Side-chain swaps in a minibinder against a bacterial restriction endonuclease

The target was a bacterial restriction endonuclease, represented by this sequence: MPIEHHVLKKLNQRDVNVFIEVSSIAEDFAQFLRTPAIENAISDVHKHGATSTQIQAIVCQGAEKLGFATEKKNLFKQYPVPALRPDFYMQVGTTGILLEVERGKTTANNMDLLDLWKCHICEHADFLFLLVPNKRHAQKGNGTRPYAQVKKRLSTFFESQNHVNVEAAFLFGYGEA

The starting minibinder was: DKEEKKRFLKEFLKKMLKELRKSAAEGMSPESFKIMKDAVEDMIDALDSDDDDADDLLDDFFGDD

Computed backbone of the complex, before any changes:
Amino acid sequence: MPIEHHVLKKLNQRDVNVFIEVSSIAEDFAQFLRTPAIENAISDVHKHGATSTQIQAIVCQGAEKLGFATEKKNLFKQYPVPALRPDFYMQVGTTGILLEVERGKTTANNMDLLDLWKCHICEHADFLFLLVPNKRHAQKGNGTRPYAQVKKRLSTFFESQNHVNVEAAFLFGYGEA
Amino acid sequence: DKEEKKRFLKEFLKKMLKELRKSAAEGMSPESFKIMKDAVEDMIDALDSDDDDADDLLDDFFGDD
Repeated sequence: MPIEHHVLKKLNQRDVNVFIEVSSIAEDFAQFLRTPAIENAISDVHKHGATSTQIQAIVCQGAEKLGFATEKKNLFKQYPVPALRPDFYMQVGTTGILLEVERGKTTANNMDLLDLWKCHICEHADFLFLLVPNKRHAQKGNGTRPYAQVKKRLSTFFESQNHVNVEAAFLFGYGEA
Repeated sequence: DKEEKKRFLKEFLKKMLKELRKSAAEGMSPESFKIMKDAVEDMIDALDSDDDDADDLLDDFFGDD
């Protein structure tokens, strides 16, 4: 389970008080993920190649207790197709948090980049919570480490020369380290 | 509906490419542009293959609905 979440952030936050509030929510989410029942439930499905929906179902109650919901619509006004939405959304002041839950193969499918882009284009969210597995075992070879790969890939977008509309991304790892 | 999801994701990715090219012209770093552009093109190629890779990508993006 997550030892500690990782923060990728712009050096100069637009609103430091909002960042502090969002960071507190991230700590609460990380502590929820450390709950033994949650760790065990996630571990059980992850060993069998869990889908994102299976992981999402396990974390749903904790996300909802924190204030996340799945019913927010019109977050992506540029895309009139009604299926475009985050897994969860929470409003924080005049901004918000997108929470996206990914499975082990998803870094190979570039879902981490798509999730960052969804947050980038979302007028209602400056923050991304991204839940990814710590390790994905391959049937052959050493497997992969999606959490570390996501951290490395997304870090380039928070360097001073990049202009993403994401104030910070909080990365949470699940499963065996 | 699989065909509708596929059509939507391709449209979304093509629009993303247009926005990325505009961002590059306005000063996005070449490294960040290349990472995103290569990923978007790979995903479009996967959808065009219309096989298990396409199904896998759709399941990941739409959440196995």

All structures and outcomes below reflect how a predictive model saw the interface, and none was measured in a laboratory.

The first mutant swapped S to A at binder position 32, in helix 2, where serine lay against target F157 and hydrogen-bonded to target N162. Predicted binding was essentially unchanged, so the starting design remained the baseline, the best design so far and the parent of the next mutant. Alanine kept the packing without the hydrogen bond, suggesting that this bond contributed little here.

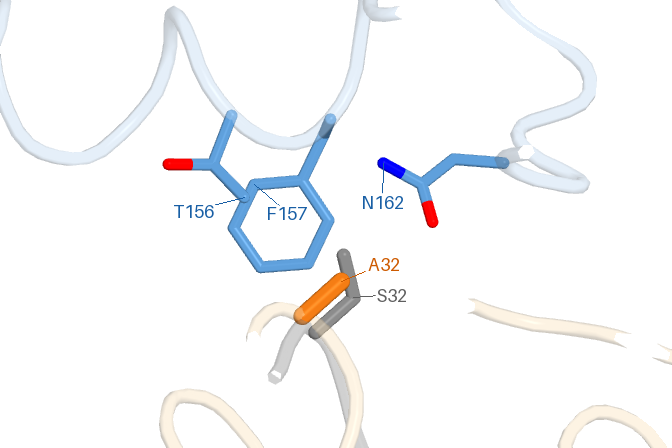
S to A at position 32, with the old side chain gray, the new one orange, and target T156, F157 and N162 blue. Throughout, dashed lines are the polar contacts of just the one model drawn; some don't hold up in repeat predictions, and the text doesn't count them.

Next came G to K at position 63, in the binder's tail, where glycine only grazed target T53. The swap was predicted to stabilize the complex and entered the baseline. Lysine formed salt bridges with target D87, E100 and E102, hydrogen-bonded to the backbone of target V101 and touched target S52. Its long, positive side chain probably complemented this acidic cluster.

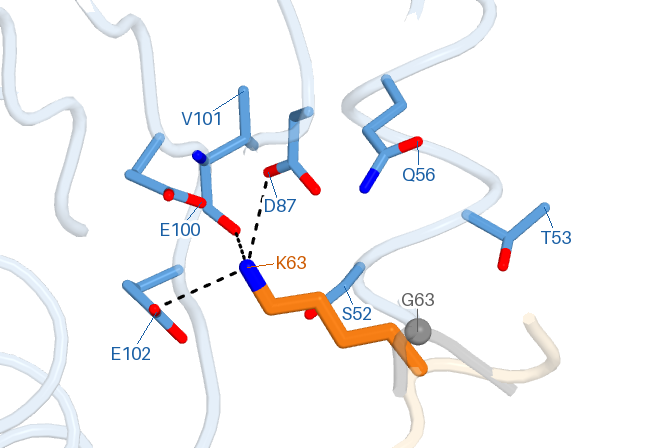
G to K at position 63, near target D87, E100, V101 and E102.

One mutant combined K to R at position 15, M to A at 36, D to E at 60 and F to M at 61. Binder K15 had no persistent contact, while M36 touched target L113, L116, W117 and F157, D60 met target N109 and M111, and F61 met target M111 and L114. It was a much poorer predicted binder. The binder shifted, its A36 retained only target F157, and its E60 approached target E102. Lost packing and charge repulsion may both have contributed.

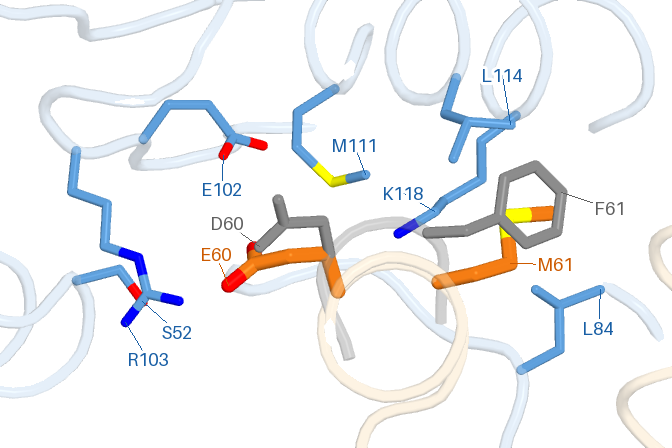
D to E at position 60 and F to M at 61, near target E102, M111 and L114, with the old binder superposed on the new pose.

Another joined F to A at position 12, E to D at 19, M to K at 43 and D to F at 60. On the target, the original residues respectively touched L84; W117; N110 and L114; and N109 and M111. The set was predicted to destabilize the complex greatly. The binder could not be placed reliably, leaving no contacts to explain the result.

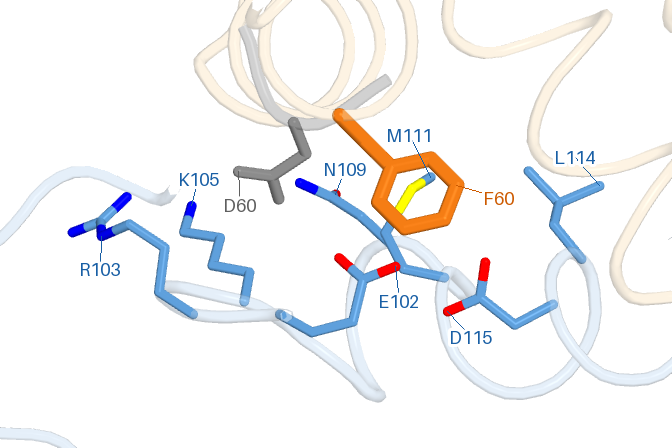
D to F at position 60, overlaid on the earlier pose near target R103, N109 and M111.

The swaps K to G at position 15 and I to L at 44 altered helical binder residues with no lasting target contact. This mutant was a better predicted binder, and both swaps were carried forward. Neither new residue engaged the target consistently, so the contacts did not explain the gain.

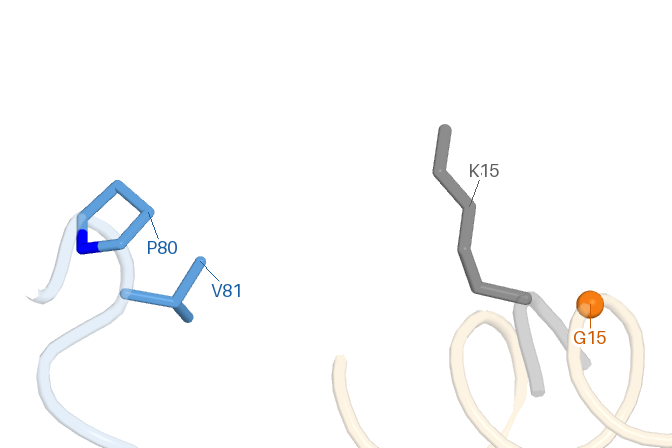
K to G at position 15, near target P80 and V81.

The next mutant carried L to W at position 20, M to Y at 28, D to Q at 42 and D to Y at 60. Binder L20 rested on target W117, M28 brushed target Q161 and N162, and D42 had no regular partner. Binder D60 formed a salt bridge with target R103, hydrogen-bonded to target N109 and touched target M111. The combination was predicted to destabilize the complex severely. Every new residue made contacts, including hydrogen bonds from binder Y60 to target D115 and K118, but these may not have compensated for the aspartate's lost bonds.

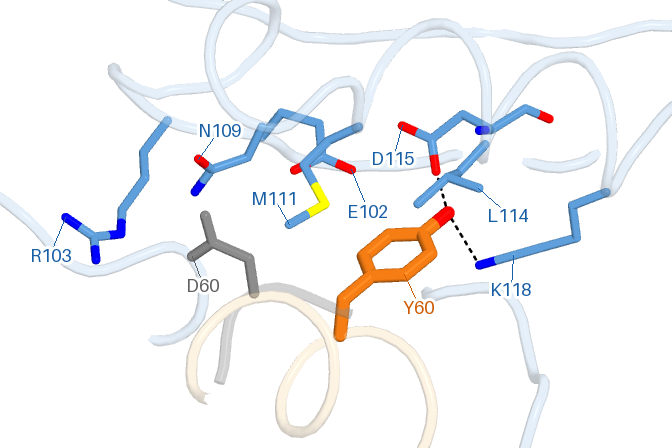
D to Y at position 60, near target R103, N109, D115 and K118.

E to N at position 19, L to A at 20, S to A at 32 and K to G at 63 were tried together. Binder E19 and L20 touched target W117, S32 met target T156, F157 and N162, and K63 engaged the acidic cluster. The result was a poorer predicted binder. Although binder N19 gained a hydrogen bond to target H120, A20 scarcely reached target W117 and G63 made no salt bridges. Reversing the earlier lysine swap likely accounted for part of the decline.

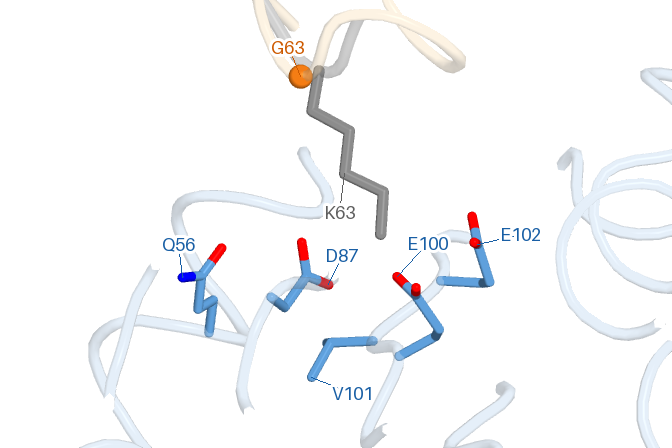
K to G at position 63, near target D87, E100 and E102.

E to R at position 19 was paired with A to Y at 39, replacing residues that lay against target W117 and N110, respectively. The pair was predicted to destabilize the complex strongly, and no dependable binding arrangement emerged. Tyrosine may have been too large for the alanine's site, but its effect was not isolated.

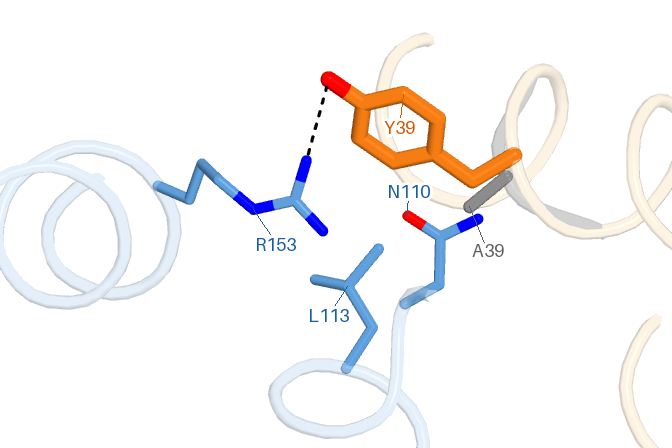
A to Y at position 39, near target N110, L113 and R153.

F to L at position 12 accompanied D to N at 60. The phenylalanine had contacted target L84 and W117, and the aspartate target R103, N109 and M111. This was a far poorer predicted binder. Leucine kept only target L84, while asparagine hydrogen-bonded to the backbone of target K105 but lacked the salt bridge to target R103. The smaller hydrophobic surface, the missing charge or both could have been responsible.

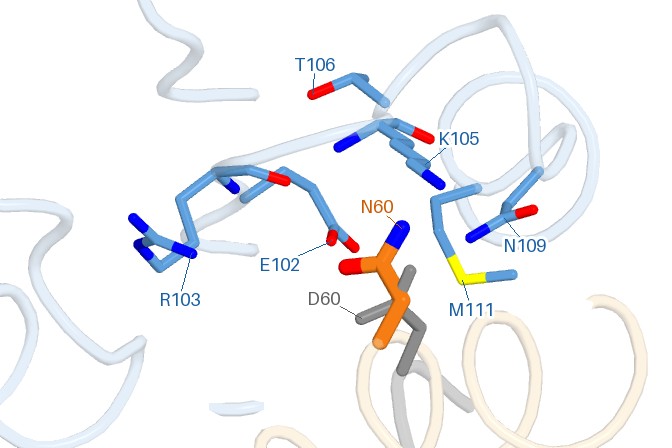
D to N at position 60, near target R103, K105, N109 and M111.

A single swap, E to I at position 19, changed a helix 1 residue lying against target W117. It was predicted to destabilize the complex. Isoleucine still touched that tryptophan, so the contacts offered no clear cause, although a side chain branched near the backbone may have suited the helix less well.

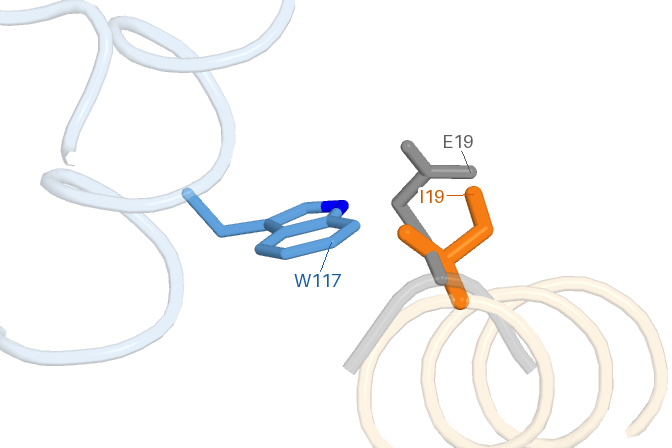
E to I at position 19, beside target W117.

Another mutant combined M to I at position 28, E to R at 31, A to E at 39 and F to Y at 61. Binder M28 skimmed target Q161 and N162, E31 sat near the like-charged target E159, A39 touched target N110, and F61 touched target L84 and L114. It was a much poorer predicted binder, with no trustworthy placement. Added bulk and polarity at positions 39 and 61 were possible causes.

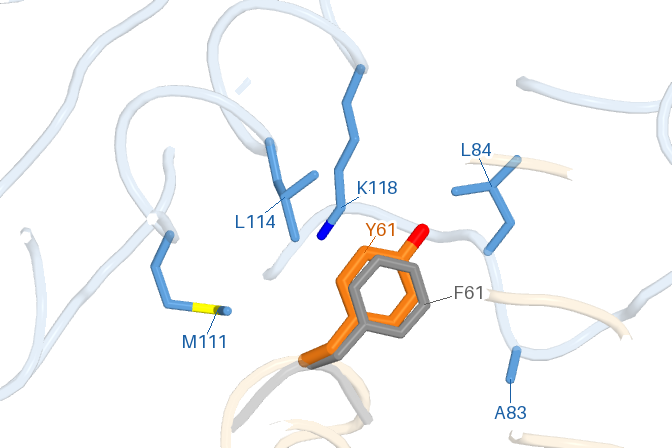
F to Y at position 61, near target A83, L84 and L114.

M to E at position 16 replaced a helix 1 side chain nestled against target L114 and W117. This swap alone was predicted to destabilize the complex greatly. Glutamate reached only the tryptophan, with which binder F12 lost contact. A charged group was probably ill suited to this hydrophobic patch.

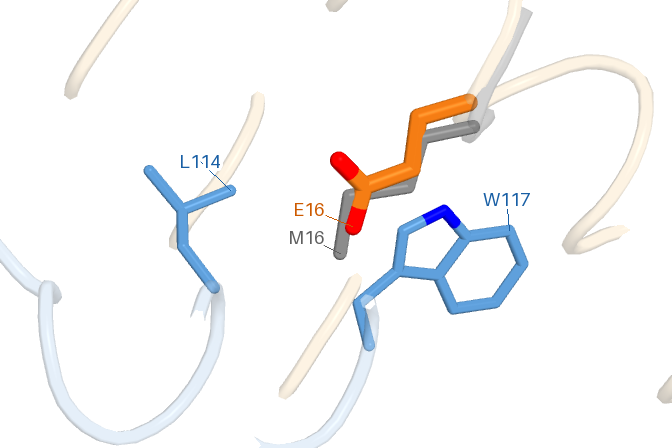
M to E at position 16, beside target L114 and W117.

The next set comprised F to L at position 8, M to Q at 28, M to L at 43 and K to I at 63. On the target, the old residues respectively met V81 and A83; Q161 and N162, faintly; N110 and L114; and the acidic cluster. The mutant was a far poorer predicted binder. Binder L8 moved to target P82, Q28 touched target N162 and L43 kept the methionine's partners. Isoleucine could not form the lysine's salt bridges, which plausibly contributed.

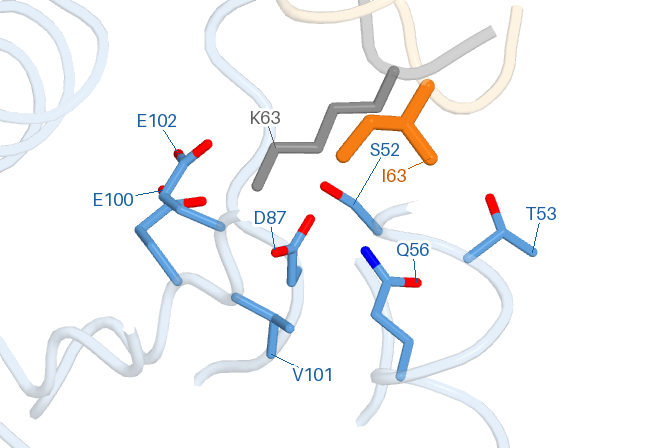
K to I at position 63, near target D87, E100 and E102.

S to A at position 32 was combined with M to V at 36. Both old residues touched target F157, with serine also hydrogen-bonding to target T156 and N162 and methionine reaching target L113. The pair was predicted to destabilize the complex. Each new residue retained only target F157. The alanine's earlier neutrality pointed toward the shorter valine, although serine had more hydrogen bonding to lose in this baseline.

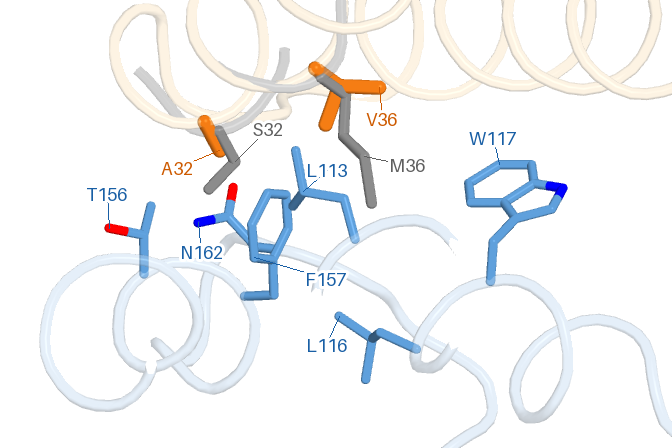
S to A at position 32 and M to V at 36, near target L113, T156, F157 and N162.

D to Q at position 65 changed the binder's terminal residue, which lightly brushed target T51 and R103. Predicted binding stayed about level, and the baseline was kept. Glutamine found no stable partner, consistent with a chain end that contributed little.

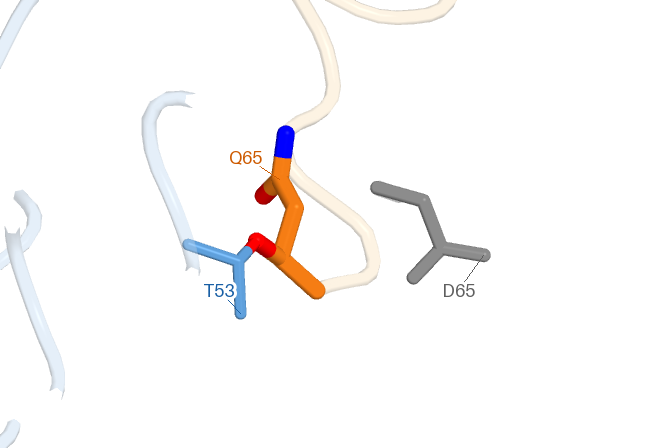
D to Q at position 65, with target T53 and the old binder superposed on the new pose.

M to I at position 16 came with L to F at 57. The methionine lay against target L114 and W117, whereas the leucine hardly reached target N109 and M111. This was a much poorer predicted binder. Binder F57 settled against target M111, but I16 lost target L114 and F12 lost target W117. The same losses had accompanied glutamate at position 16, suggesting that methionine's long nonpolar chain mattered.

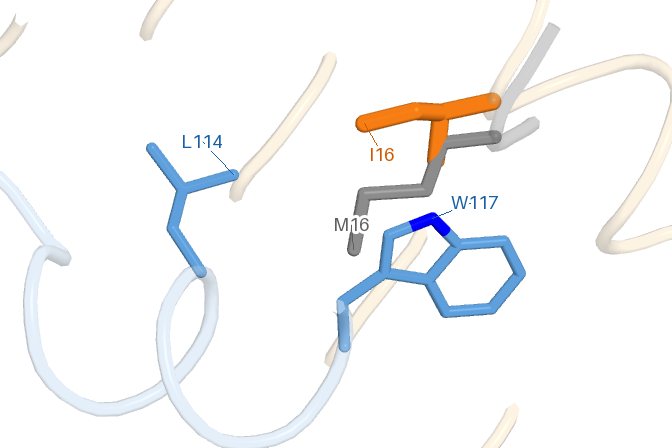
M to I at position 16, beside target L114 and W117.

A further mutant carried E to I at position 11, E to Q at 19, S to L at 23 and S to T at 32. Binder E11 and S23 lacked persistent contacts, E19 touched target W117, and S32 met target T156, F157 and N162. The set was predicted to stabilize the complex and became the baseline. Binder L23 joined Q19 against target W117, while I11 remained unengaged. Binder T32 hydrogen-bonded to target T156 and N162 and added packing against both. Fuller packing probably helped, although no single swap could be credited.

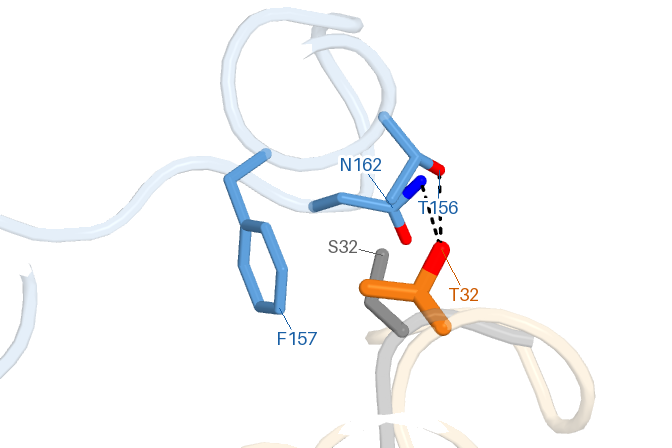
S to T at position 32, near target T156, F157 and N162.

D to F at position 60 was then tested alone, replacing the aspartate that bonded to target R103 and N109 and touched target M111. It was predicted to destabilize the complex severely. Phenylalanine lay against target M111, L114, D115 and K118, but this packing apparently could not replace the salt bridge and hydrogen bond.

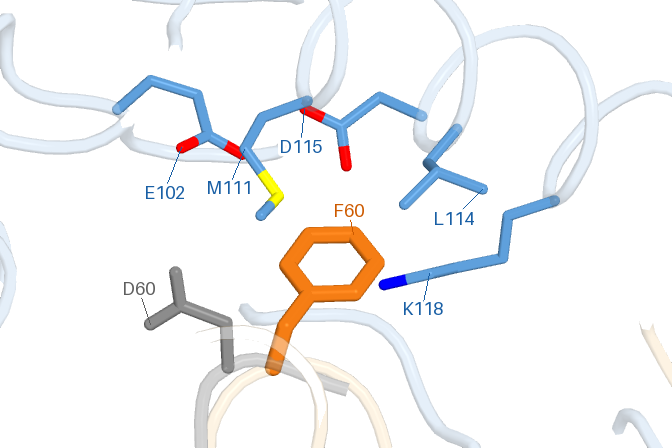
D to F at position 60, near target M111, L114, D115 and K118, with the old binder superposed on the new pose.

The best design overall was a far better predicted binder than the start, with a confidently modelled interface. It retained E to I at position 11, K to G at 15, E to Q at 19, S to L at 23, S to T at 32, I to L at 44 and G to K at 63.

Its sequence was: DKEEKKRFLKIFLKGMLKQLRKLAAEGMSPETFKIMKDAVEDMLDALDSDDDDADDLLDDFFKDD

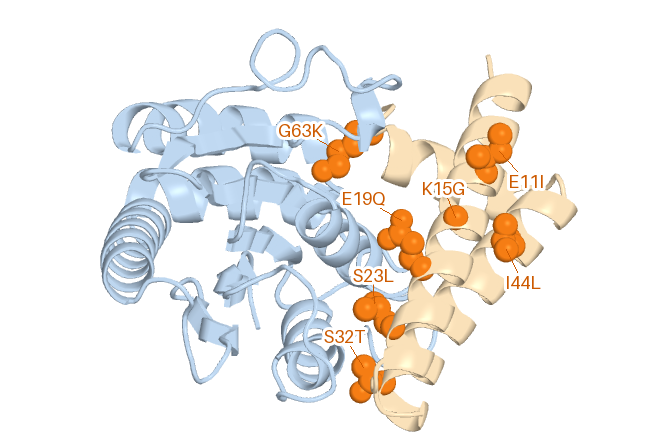
The whole final complex, with the target pale blue, the binder pale orange and side chains that differ from the start as orange spheres.

Overall, the predictions favored a hydrophobic binder face over target L84, L113, L114, W117 and F157. The binder supplied it with aromatic F8, F12 and F61, flexible M16, M36 and M43, and leucines at 20 and 23. Alongside these, binder Q19 lay on target W117, and a small hydroxyl-bearing residue at 32 met target T156 and N162. The predictions also favored two charged anchors on the binder: lysine at 63 for target D87, E100 and E102, and aspartate at 60 for target R103 and N109.

Single swaps argued against glutamate at binder position 16, isoleucine at 19 and phenylalanine at 60. Combined swaps argued, less certainly, against shortening binder F12 or M36, enlarging A39, or replacing F61 or K63. Every mutant that replaced binder D60, even with glutamate or asparagine, was a far poorer predicted binder. Added packing was favored only when the hydrophobic face and both charged anchors stayed intact.